User: How does this 66-residue minibinder sit on its target, a DUF3231 family protein from Paenibacillaceae?

Starting design: GPSFKETLKEKLKKKERAKQKREAIRELGRKYLEKADELEANGEEDKVGELALDFYDELSEIDNKY

Target: MTTVFESVKEIFSQLVDDEPEPPINVGEVMDLWKYILFIDEAKVLEQIARNTTTDTELLNLIEDAIQICNSQTKRIKQLMEELGVPIPALPEDKPKSESSSIPMGVKLTDNEIAVMLAAKLLQSTKECSRSMMEAIRFDLGLMWANFFYEQSKLGAVLKSKMRKRGWIKYPPAYHPPGMPDQ

Expert: Its two helices cover a hydrophobic strip formed by target F5, V8, F12, L15 and V16. Helix 2 also lies against target L142, N146 and Y149, and salt bridges line the edges. All structures and binding outcomes here are computed, not measured. Each trial makes swaps in the template, the best design so far.

User: In helix 2, binder V48 touches target V4, F5 and V8, and binder L51 touches target F12. Is V48I/L51Q a stronger or weaker binder than the template?

Expert: Neither; it is predicted to be about on par, so the template stays. I48 keeps the same partners, while binder Q51 and A36 lose contact with target F12. Those contacts may be dispensable.

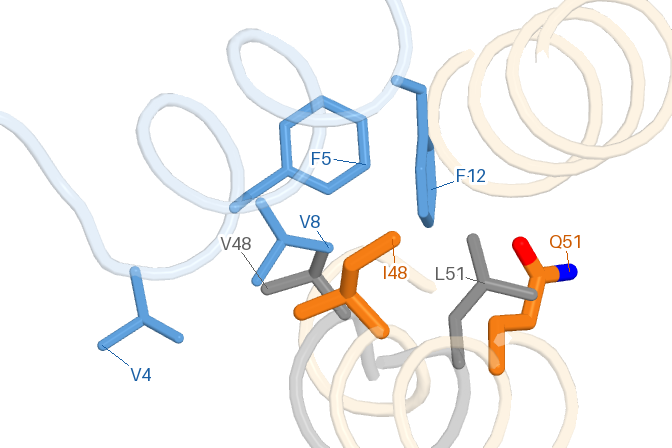
V48I/L51Q beside target V4, F5, V8 and F12, with old side chains gray, new ones orange and target residues blue. Throughout, dashed lines are the polar contacts of just the one model drawn; only those that persist from model to model count as bonds in the text.

User: Binder K14, in helix 1, grazes target E81, while binder L51 rests on target F12. Should I expect K14S/L51I to boost binding?

Expert: No, expect essentially no change, and neither swap is kept. S14 still grazes target E81, and I51 only brushes F12, again suggesting that position 51 contributes little.

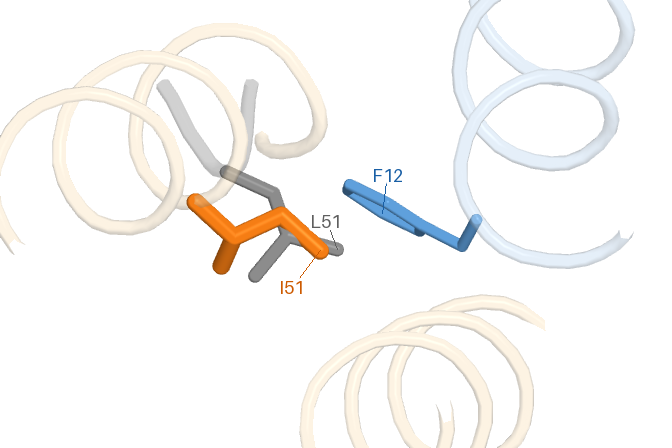
L51I beside target F12.

User: Binder K65, at the end of helix 2, has no lasting target contact. Does binding go down after K65Q?

Expert: No, predicted binding stays level, and K65 remains. Glutamine finds no steady partner either, which probably explains why the charge matters little.

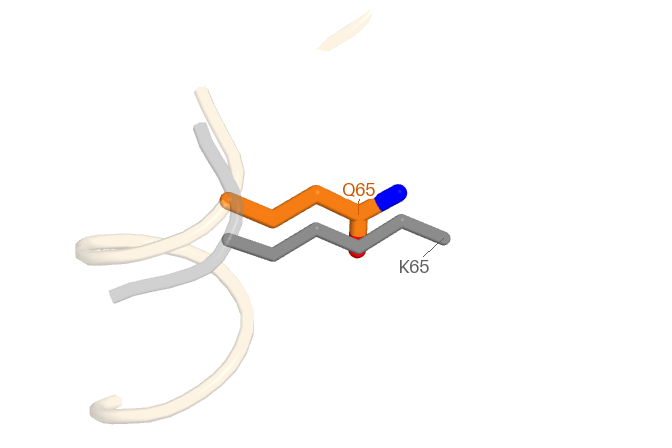
K65Q, with no target residue near enough to draw.

User: Binder K21, in helix 1, hydrogen-bonds to target Q78 near the similarly charged R75. Binder F55, in helix 2, nestles against target F12, L15 and L142. Is K21D/F55I an improvement?

Expert: No, a large regression is predicted, and both swaps are dropped. The binder can no longer be placed reliably on the target. Isoleucine may leave a gap where the ring bridges three hydrophobic residues, but the charge reversal at 21 could also be responsible.

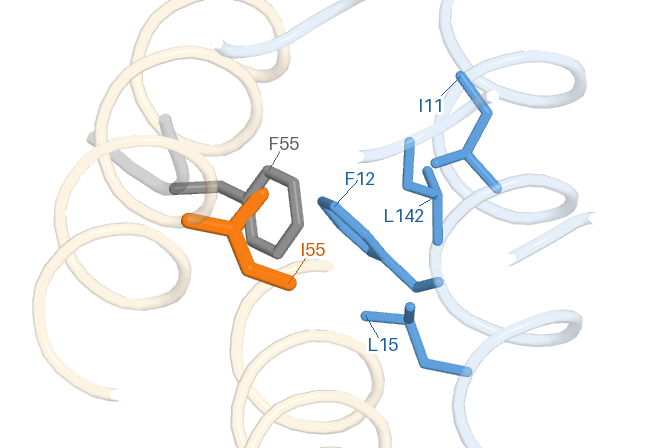
F55I beside target I11, F12, L15 and L142.

User: Binder Y32, in helix 1, leans on target F12. Does Y32S bind more tightly than the template?

Expert: No, it is modelled to bind about as tightly, so Y32 stays. Serine still touches F12, though binder A36 loses target F12 and binder V48 loses target V4. The ring appears unnecessary here.

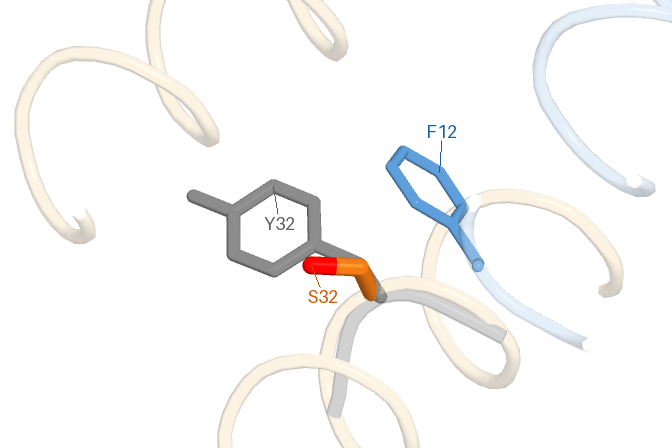
Y32S beside target F12.

User: Binder R17, in helix 1, just reaches target Q78. Is R17K stronger or weaker than the template?

Expert: Neither; the prediction puts them about level, and R17 remains. Lysine has no lasting target contact, so the arginine's glancing touch probably adds little.

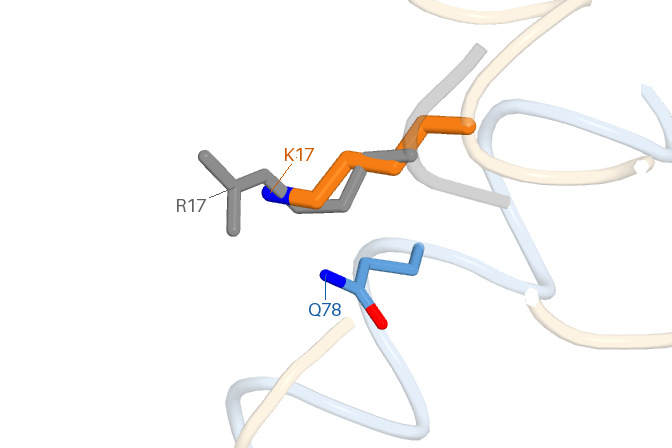
R17K near target Q78.

User: Binder R26, in helix 1, forms a salt bridge with target D18. Should I expect a boost from R26K?

Expert: Yes, a boost is predicted, and R26K enters the template. Lysine keeps the salt bridge and also lies against target V16. Its slimmer, flexible chain may cover that valine while still delivering the positive charge.

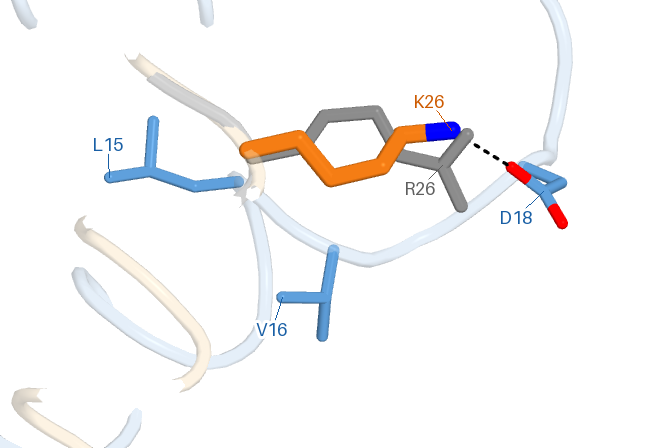
R26K beside target L15, V16 and D18.

User: Binder Y32 still rests against target F12. Does binding go down after Y32F?

Expert: Yes, predicted binding goes down, so tyrosine stays. F32 touches target V8 as well as F12, but binder K26 loses target V16, and binder L33 loses target S13 and V16. Since serine is tolerated, size is an unlikely requirement. A wholly nonpolar ring may instead settle toward V8 and shift helix 1 away from its other partners.

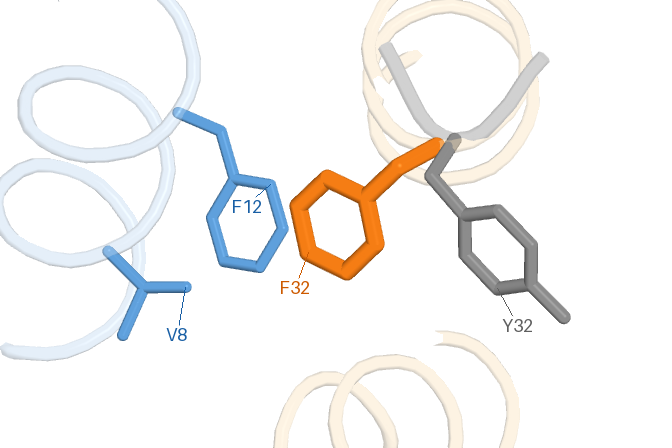
Y32F beside target V8 and F12.

User: Binder G29, in helix 1, lightly brushes target F12, L15 and V16. Does G29F improve binding?

Expert: No, modelled binding is far worse, and glycine stays. No dependable bound arrangement emerges. The helix probably passes so close to the target here that a bulky ring has no room, however hydrophobic its surroundings.

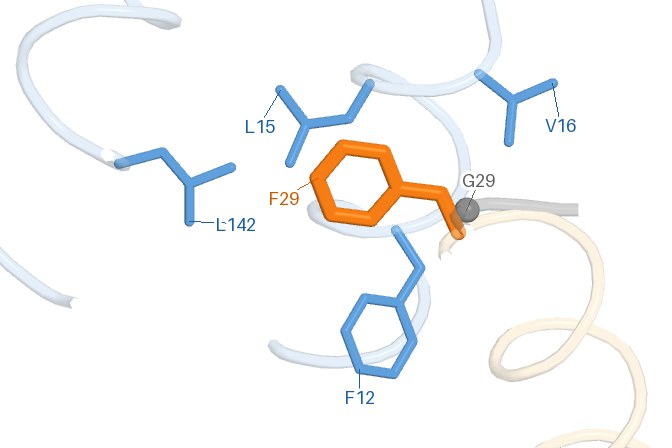
G29F beside target F12, L15, V16 and L142.

User: In helix 2, binder Y56 touches target L142, A145, N146 and Y149, and binder L59 touches target L142 and N146. Does Y56M/L59Y bind more tightly than the template?

Expert: Yes, it is predicted to bind more tightly, and both swaps are kept. M56 contacts target N146 and Y149, while Y59 keeps the leucine's partners. The contacts alone don't explain the gain. Moving the ring one turn along the helix may improve the fit, but neither swap can be credited separately.

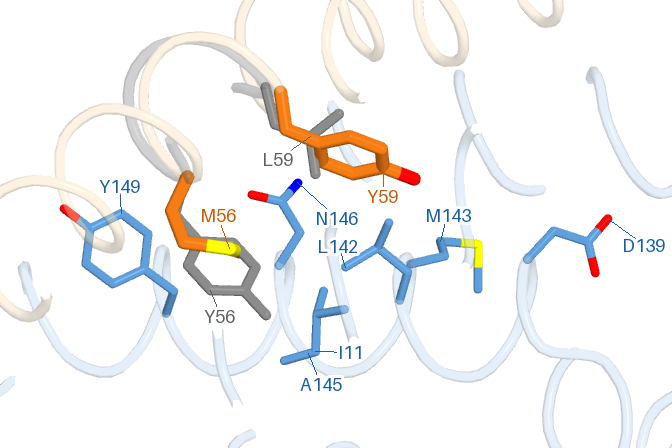
Y56M/L59Y beside target I11, D139, L142, M143, A145, N146 and Y149.

User: Binder M56 now lies against target N146 and Y149. Is M56F a stronger or weaker binder?

Expert: Neither; it is computed to be about on par, so methionine stays. F56 adds contacts with target L142 and A145 and a backbone hydrogen bond to N146, and binder N64 gains one to target K74. Despite those additions, either hydrophobic side chain seems to fill the site adequately.

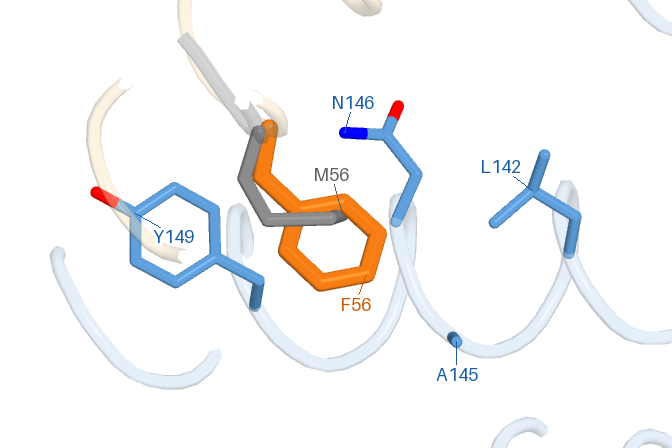
M56F beside target L142, A145, N146 and Y149.

User: Binder L51 sits against target F12. Should I expect L51I alone to boost binding?

Expert: No, expect no real change, and leucine remains. Isoleucine merely grazes F12. As in the earlier trials at this position, loosening that contact seems to cost little.

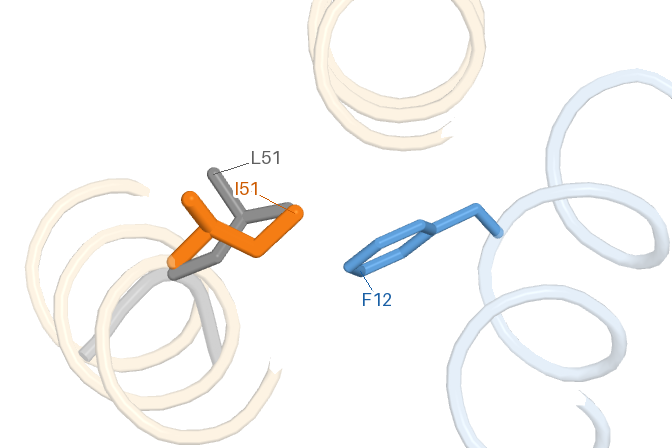
L51I next to target F12.

User: Binder Y66, the last residue, lies beyond helix 2 and makes a backbone hydrogen bond with target Q78. Does binding drop after Y66F?

Expert: No, it is predicted to hold level, and Y66 stays. Phenylalanine makes the same bond, so the tyrosine hydroxyl is probably not needed.

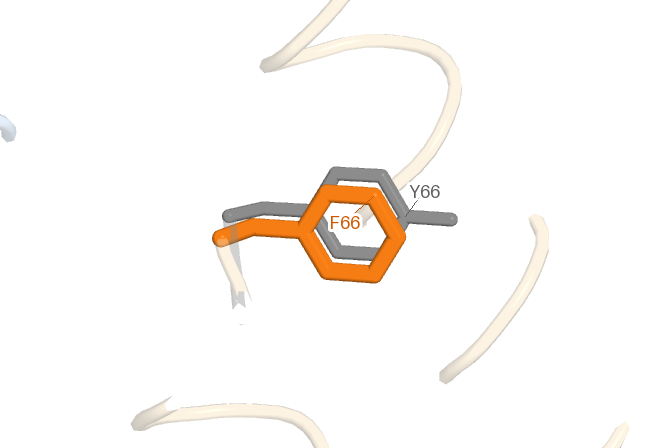
Y66F, with no target residue close enough to show.

User: Binder D63, in helix 2, lies against target R75 and forms a salt bridge with it. Is D63M an improvement?

Expert: Yes, an improvement is predicted, and D63M joins the template. Methionine gives up the salt bridge but still rests on R75. Binder M56 gains contact with target A145 and a backbone hydrogen bond to N146, and binder N64 gains one to target K74. Methionine may suit the arginine's hydrocarbon stem and avoid the cost of stripping water from a charge, letting helix 2 settle closer.

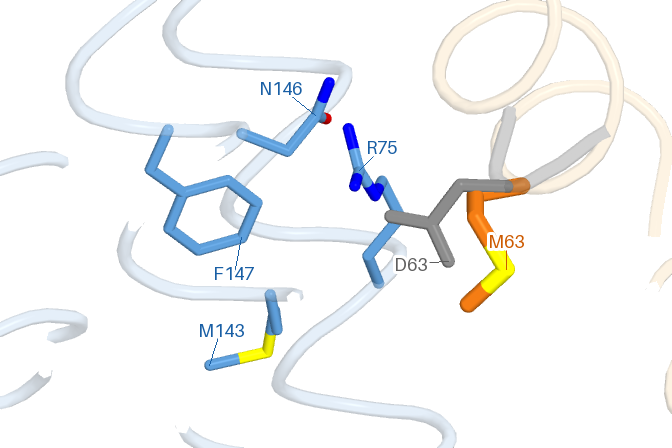
D63M beside target R75, M143, N146 and F147.

User: Binder A36, in helix 1, touches target F5, K9 and F12. Does A36M bind more tightly than the template?

Expert: No, it is expected to bind about as tightly, so alanine stays. M36 also reaches target V8, but binder E40 loses its salt bridge to target K9, and binder L51 and A52 lose target F12 and V8, respectively. The gain and losses may cancel.

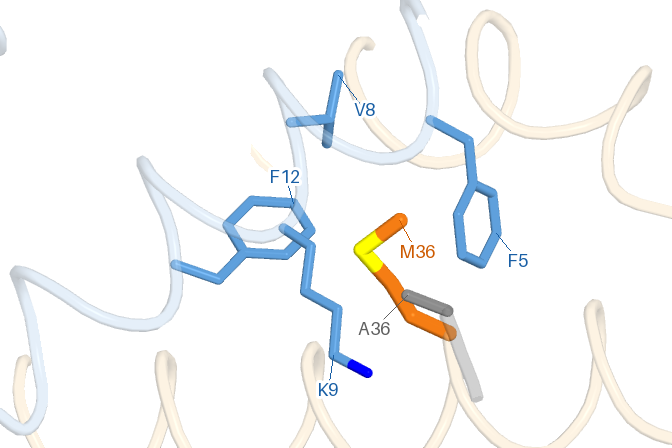
A36M beside target F5, V8, K9 and F12.

User: Which design is best overall?

Expert: The one carrying R26K/Y56M/L59Y/D63M. It is predicted to bind far better than the start, with a confidently modelled interface.

Final design: GPSFKETLKEKLKKKERAKQKREAIKELGRKYLEKADELEANGEEDKVGELALDFMDEYSEIMNKY

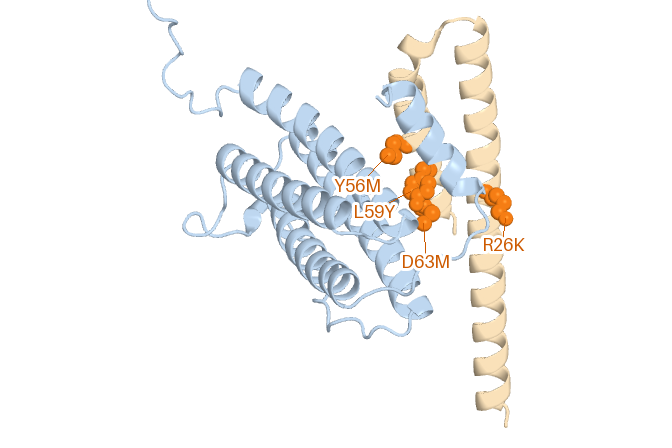
The whole final complex, with the target pale blue, the binder pale orange and the side chains changed from the start as orange spheres.

User: What does this target want from a binder?

Expert: The predictions favor a hydrophobic core with polar edges. Binder I25, L33, V48 and F55 cover the target strip from F5 to V16, with glycine at 29 where space looks tight. Along helix 2, they favor methionine or phenylalanine at 56 together with tyrosine at 59, facing target L142, N146 and Y149, and methionine over aspartate at 63, against target R75.

At the edges, lysine at binder 26 serves both target D18 and V16. Binder D37 and E40 pair with target K9, binder D57 with target K153, and binder K14 and K21 with target E81 and E82. Binder S60 and N64 add hydrogen bonds.

The predictions argue against a bulky residue at binder 29, phenylalanine at 32, and the K21D/F55I combination. The swaps tried at 14, 17, 36, 48, 51, 65 and 66 make little difference, and extra contacts alone do not guarantee better predicted binding.